User: The target is P2-like prophage tail protein X from Alphaproteobacteria.

Target sequence: MTTMTETVTVEGDSLTVSLIVWRRFHRQMPRLVEEIYYINPGLAEYGQTLPVGVTFEMPIPIPRAQQVLDPITLW

Starting minibinder: DFARLLRLYRRVYRKARIYLRRHGGRSSEVRRMMRSIDRYVANVIRAVRAFRRAGSSSSRASRRRLRRKIIIAEALLENIEFAVDDLLAQ

Predicted starting complex, target first:
Amino acid sequence: MTTMTETVTVEGDSLTVSLIVWRRFHRQMPRLVEEIYYINPGLAEYGQTLPVGVTFEMPIPIPRAQQVLDPITLW
Amino acid sequence: DFARLLRLYRRVYRKARIYLRRHGGRSSEVRRMMRSIDRYVANVIRAVRAFRRAGSSSSRASRRRLRRKIIIAEALLENIEFAVDDLLAQ
């Protein structure tokens, strides 16, 4: 299993996981938001707003925009 | 806390309804968002009810799990709110 993560440091006042995700990807990403809390188990203890200087791992969604033209693997 | 989650829920729901009213109810994406926030909040409501039924037999770990569930639901709703706000700004 390939796991790609990026370390994010909270560098601004009043940032939240959701705002960071929104700024990074400009769309709703509820599965990514859930995954962030899953792989950073202490993160929720800060509440919604993260203190400046907190770091967490953010999984990088692997874009599957490349077309898969192999008919036998399509579902 | 739970009260903050409910305030966020009502706020996001109201914005989504405004968008739908402006667009004649024609947005499967926004309707899907509304169903999602309903689902996230219902899941938390069930957890709060179960926690309250346990009463004094609730553990510290059980309380932490409930708080975590509330925080995650708030994050999911906030993520949807950004999307609704962006749509309304168009």

How does this design sit on it?

Advisor: All structures and binding outcomes here are computational predictions, presumably reasonable but not measured. The binder lies mainly along its third helix. Its I71 and I72 rest against target Y37, L76 covers target P30, V33 and E34, and F82 meets target S18, L19 and W22. Binder R67, R68, A75, E78 and N79 supply hydrogen bonds.

User: Does binding get worse or better with Y40I, I71M, E78A and F82D?

Advisor: Far worse, most likely, with no reliable placement predicted. Binder position 78 loses the acid that bonds to target T16 and Q48, and a charge replaces the ring beside target W22. Either could hurt, but neither is isolated.

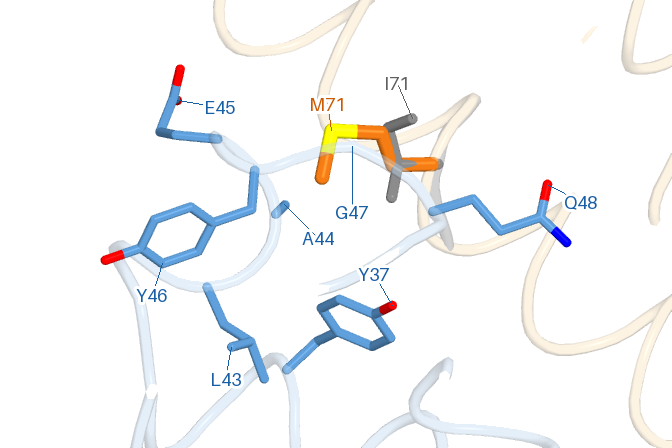
I71M overlaid on the starting pose near target Y37, A44 and G47, with the old side chain gray, the new orange and target residues blue. Throughout, dashed lines are the polar contacts of just the one model drawn; some don't hold up in repeat predictions, and the text doesn't count them.

User: Does A83T render the binder less effective?

Advisor: Yes, it is predicted to be less effective. Threonine keeps alanine's contacts with target W22 and Q28, while binder E78 loses its bond to target Q48. Threonine's branching near the backbone may suit the helix poorly.

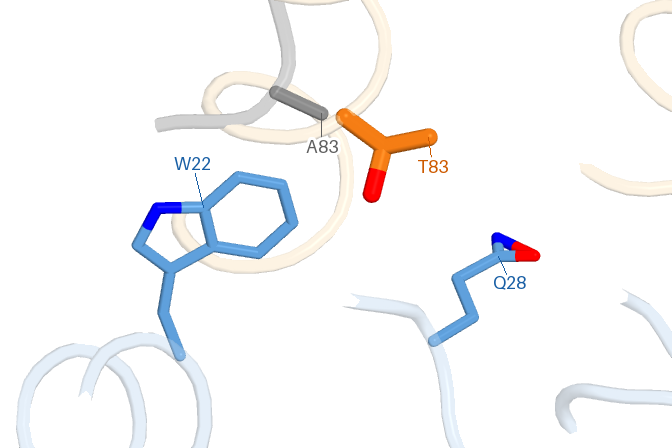
A83T beside target W22 and Q28.

User: Can a candidate with E74I and N79T out-bind the parent sequence?

Advisor: No, it is predicted to fall short. Binder I74 gains contact with target Q48, but T79 loses asparagine's hold on target V33 and the M29 backbone. Threonine may lack the reach.

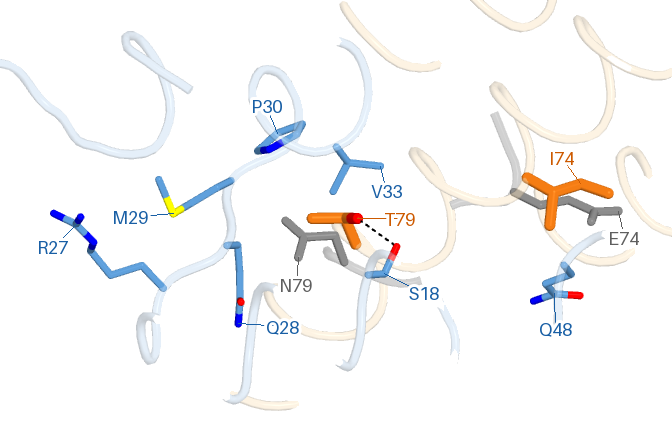
N79T and E74I near target Q28, M29, V33 and Q48.

User: State whether R64H, R68E, I71K and L76A together are favourable or unfavourable.

Advisor: Strongly unfavourable in the prediction, which finds no convincing pose. Charging binder position 71 and shrinking 76 plausibly spoils the hydrophobic cover over target Y37, P30 and V33.

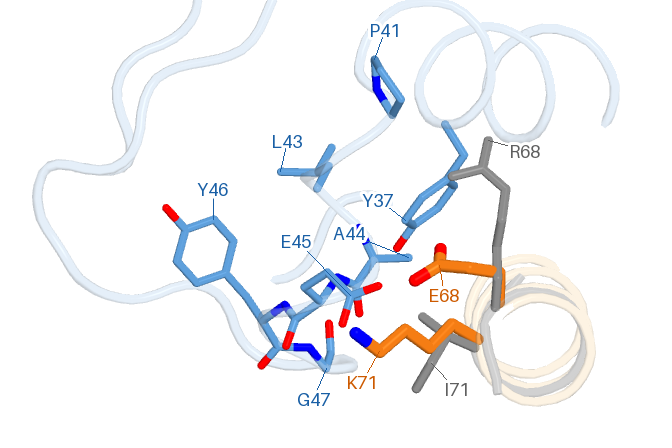
I71K and R68E overlaid on the parent pose near target Y37, A44 and E45.

User: Is binding worse or better with Y40I, E74Q, E78D and F82A?

Advisor: Much worse, most likely, and the modelled placement is uncertain. Removing the binder's ring from target L19 and W22 is a plausible cause, as is shortening the acid that reaches target T16.

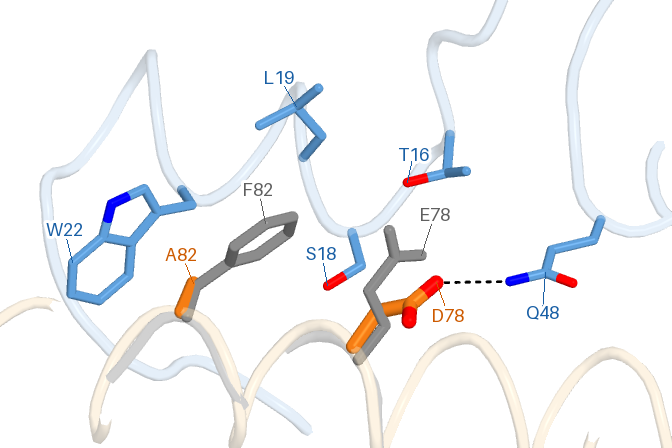
E78D and F82A near target T16, L19 and W22.

User: Do R67T and R68L make the binder less effective?

Advisor: No, more effective, by prediction. The arginines' hydrogen bonds to the target backbone at A44 and Y37 disappear, but binder L68 lies against target Y37 and Y38, and binder I72 also reaches Y38. These rings seem to welcome nonpolar neighbours. Both mutations enter the parent sequence.

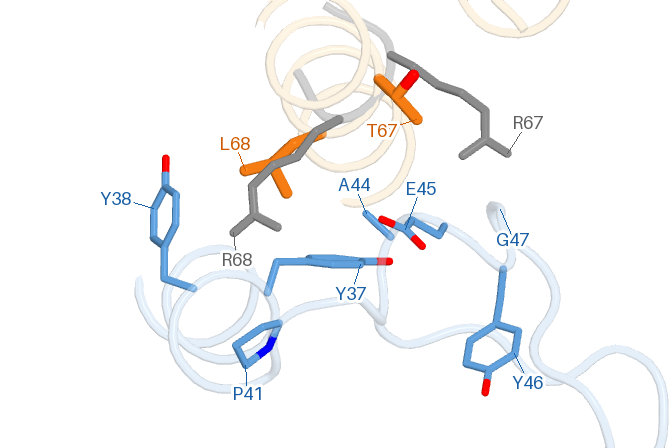
R68L and R67T near target Y37, Y38 and A44.

User: Can I71V, A75D, L76R and A83V beat that parent sequence?

Advisor: No, predicted binding falls far short. Binder D75 adds bonds to target S18, but V71 loses target G47, R76 leaves target V33 and E34, and V83 loses target W22. The polar gains apparently cannot replace that packing.

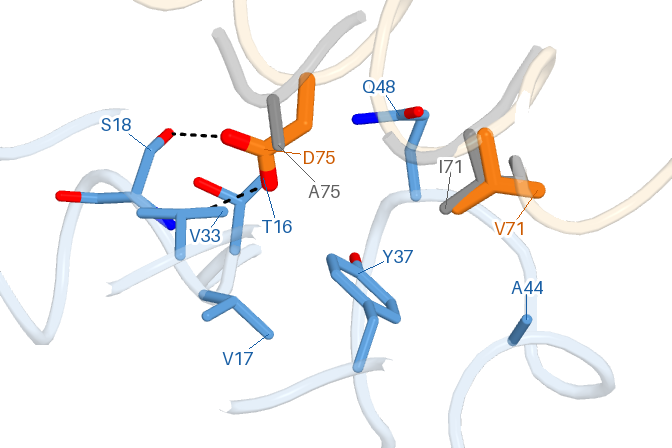
A75D and I71V near target S18, Y37 and A44.

User: Is N79Q favourable or unfavourable?

Advisor: Strongly favourable, as modelled. Glutamine keeps the bond to target M29's backbone, adds bonds to the backbone and side chain of target S18, and contacts target V33. Its extra methylene probably brings the amide within reach of both partners. N79Q is carried forward.

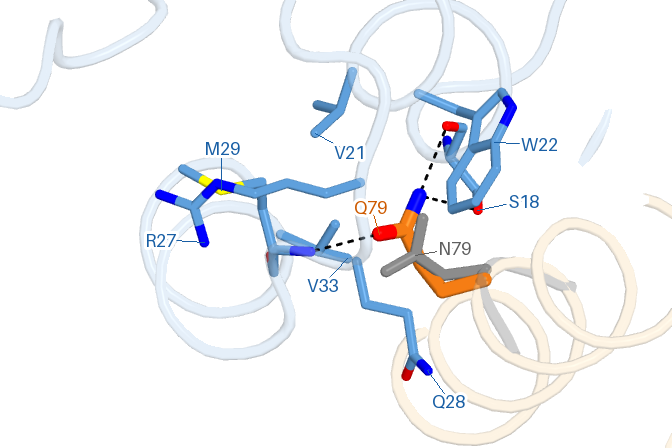
N79Q among target S18, Q28, M29 and V33.

User: Does binding get worse or better with R64H, A75E, L76R and E78K?

Advisor: Far worse, most likely, going by the prediction. The binder loses R64's salt bridge to target E45, L76's contact with target V33, and E78's bond to target T16. Binder E75 bonds to target S18 while Q79 loses some bonding there, suggesting competition.

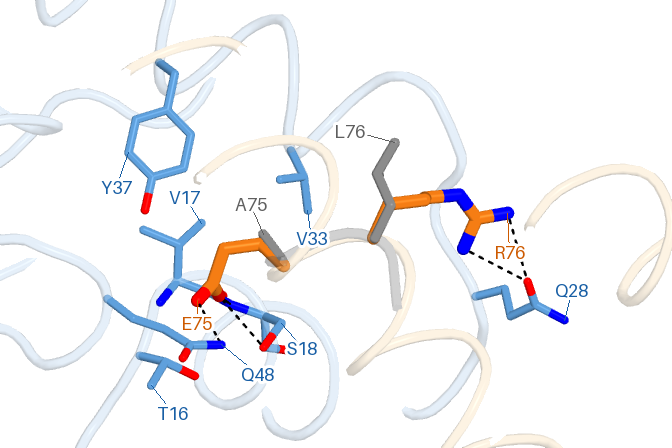
A75E and L76R near target S18, Q28 and V33.

User: Does R31E render the binder less effective?

Advisor: No, it is expected to be about equally effective. Neither side chain at this second-helix position has lasting contact with the target, which may explain why reversing the charge matters little. The parent sequence keeps R31.

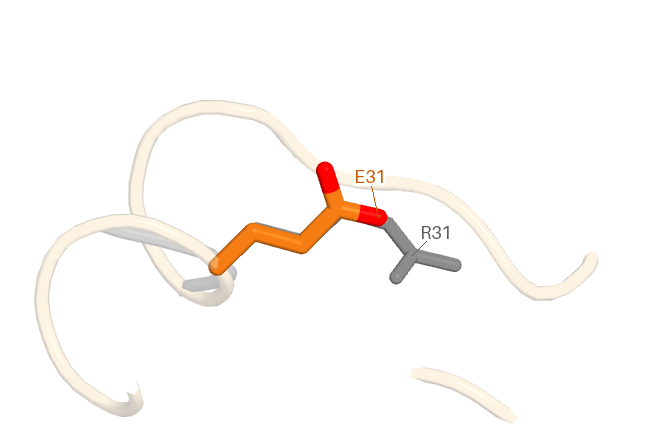
R31E, with no target residue close enough to draw.

User: Can R64E, E74D, L76A and F82Q out-bind the parent sequence?

Advisor: No, this candidate is predicted to fall far short, without a dependable pose. It strips hydrophobic bulk from binder positions 76 and 82, and puts an acid where arginine pairs with target E45. Any of these could contribute.

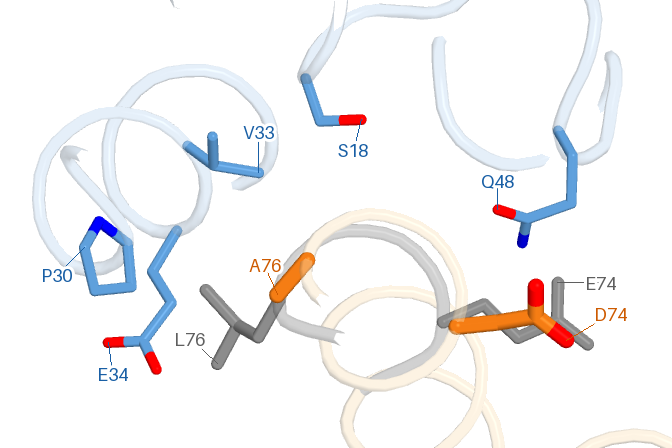
L76A and E74D near target P30, V33, E34 and Q48.

User: State whether R4Y, T67L, I72V and I80L are favourable or unfavourable.

Advisor: Very unfavourable, by prediction. Binder L67 gains contact with target A44 and E45, but the shorter V72 trades target Y38 for E34, and binder L76 loses target V33. Weaker hydrophobic packing may outweigh the gain.

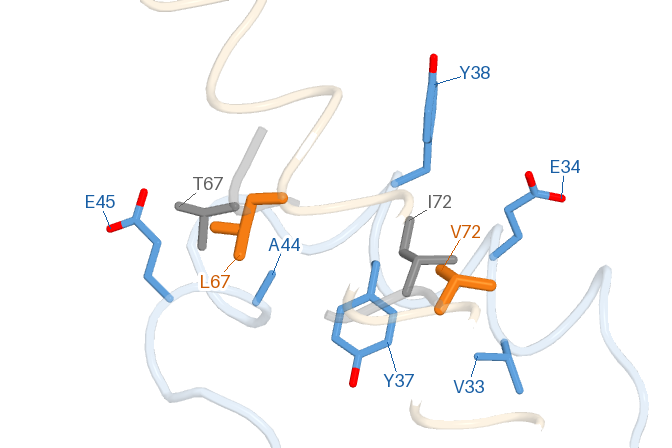
I72V and T67L near target Y37, Y38, A44 and E45.

User: Is binding worse or better with I71M and I80Q?

Advisor: Most likely much worse, as modelled. Binder M71 leaves target Y37 and leans on Q48, while binder Q80 gains a hydrogen bond to target Q28. Losing the tyrosine contact may be costly, though the mutations are not separated.

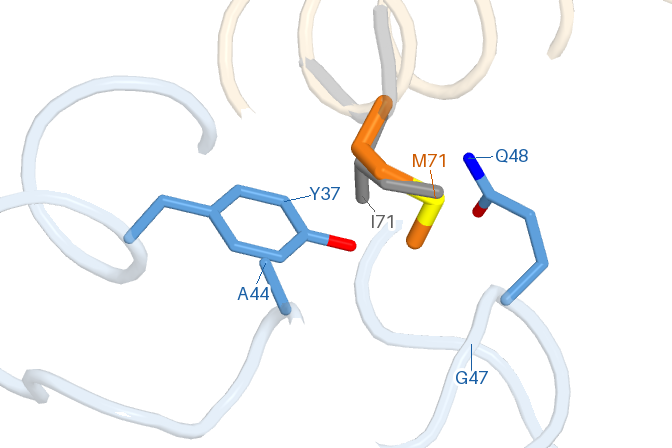
I71M among target Y37, A44, G47 and Q48.

User: Does A83K make the binder less effective?

Advisor: No, predicted binding is about the same, and A83 stays. Lysine touches target W22 and Q28 just as alanine does. That suggests threonine's problem here is its branched shape rather than its size.

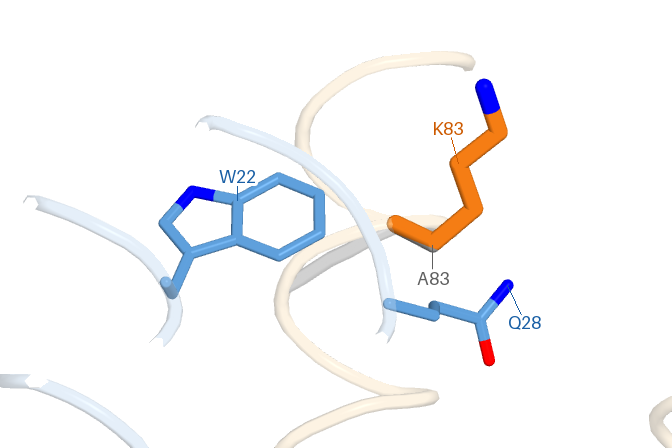
A83K beside target W22 and Q28.

User: Can M33F, R64K, L76F and I80L out-bind the parent sequence?

Advisor: No, they are expected to fall far short. Binder F33 reaches target Q28 and P30, but K64 lacks the salt bridge to target E45, and F76 loses target V33. A rigid ring may fit that patch less well than leucine.

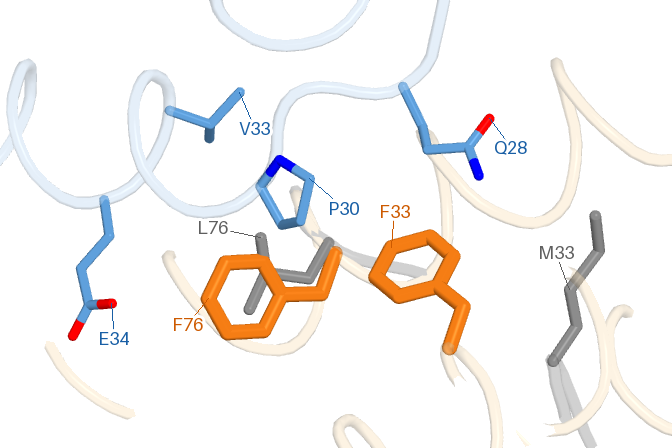
L76F and M33F near target Q28, P30, V33 and E34.

User: Are D1A, R4A, Y9A and I71Q favourable or unfavourable?

Advisor: Favourable, as computed, and all join the parent sequence. Binder Q71 retains isoleucine's contacts with target Y37, A44 and G47 and adds hydrogen bonds to target Q48, although binder E74 loses its own bond there. The new alanines make no stable target contact, so glutamine is an appealing explanation, but no candidate isolates it.

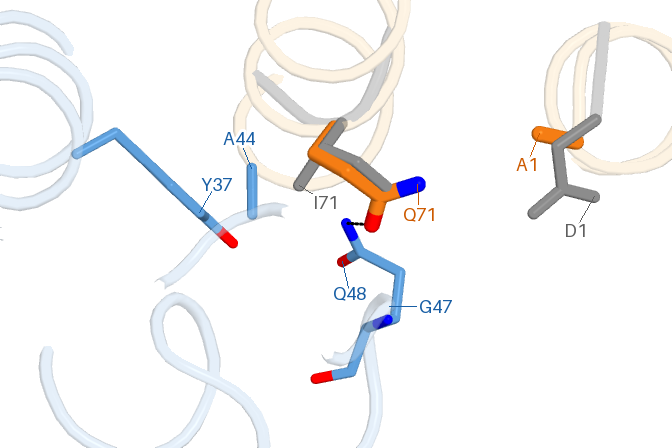
I71Q and D1A, with target Y37, A44, G47 and Q48.

User: Does binding get worse or better with A75V and E78F?

Advisor: Far worse, most likely, with no trustworthy placement in the prediction. Phenylalanine cannot reproduce glutamate's hydrogen bond to target T16, and valine may crowd the spot where the binder's backbone bonds to target S18.

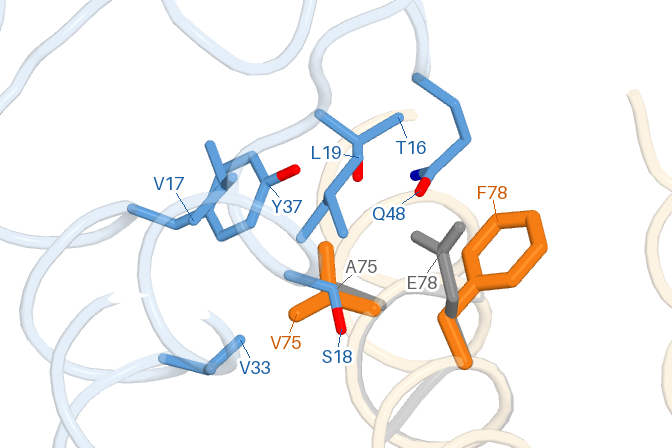
A75V and E78F overlaid on the parent pose near target T16, S18 and Y37.

User: Do T67P and I72L render the binder less effective?

Advisor: Yes, less effective, by prediction. Binder L72 shifts from target Y37 and Y38 to V33 and E34. Binder P67 only grazes target A44, which threonine rests against, and proline may also distort the helix.

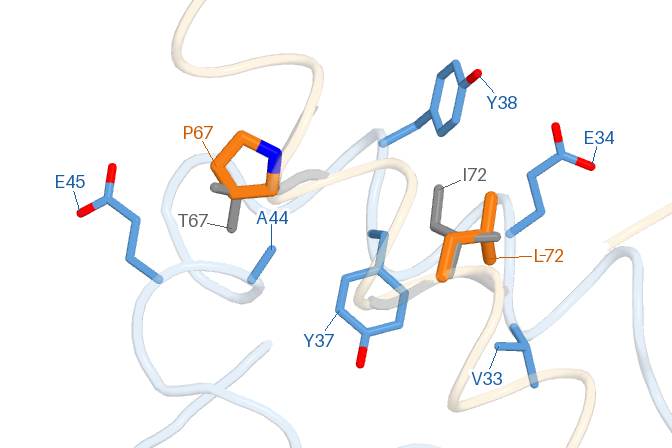
I72L and T67P near target V33, E34, Y37, Y38 and A44.

User: Which design comes out best overall?

Advisor: The one carrying D1A, R4A, Y9A, R67T, R68L, I71Q and N79Q. It is predicted to bind far better than the start, with a confidently modelled interface.

Its sequence: AFAALLRLARRVYRKARIYLRRHGGRSSEVRRMMRSIDRYVANVIRAVRAFRRAGSSSSRASRRRLTLKIQIAEALLEQIEFAVDDLLAQ

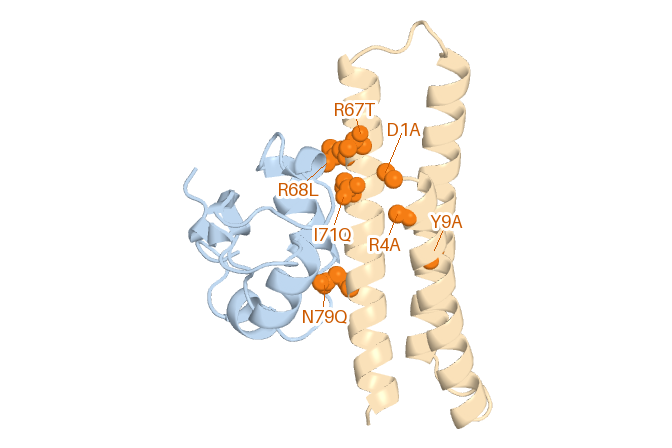
The final complex, with the target pale blue, the binder pale orange and side chains that differ from the start as orange spheres.

User: What does this target want from a binder?

Advisor: The predictions favour a helix that combines hydrophobic cover with well-placed amides. Binder L68 and I72 cover target Y37 and Y38, L76 fits target P30, V33 and E34, and aromatic F82 meets target L19 and W22. Glutamine at binder 79, linking target S18 and M29, has the clearest support. The predictions also favour glutamine at binder 71, touching target Y37 while bonding to Q48, a small alanine at 75, and glutamate at 78 to reach target T16. Binder 83 accepts alanine or lysine.

They disfavour threonine at binder 83 and, on evidence from combined mutations only, replacing L76 or F82, enlarging A75, putting proline at 67, or giving up R64's pairing with target E45. Candidates that gain hydrogen bonds while shedding this hydrophobic cover are predicted to bind worse.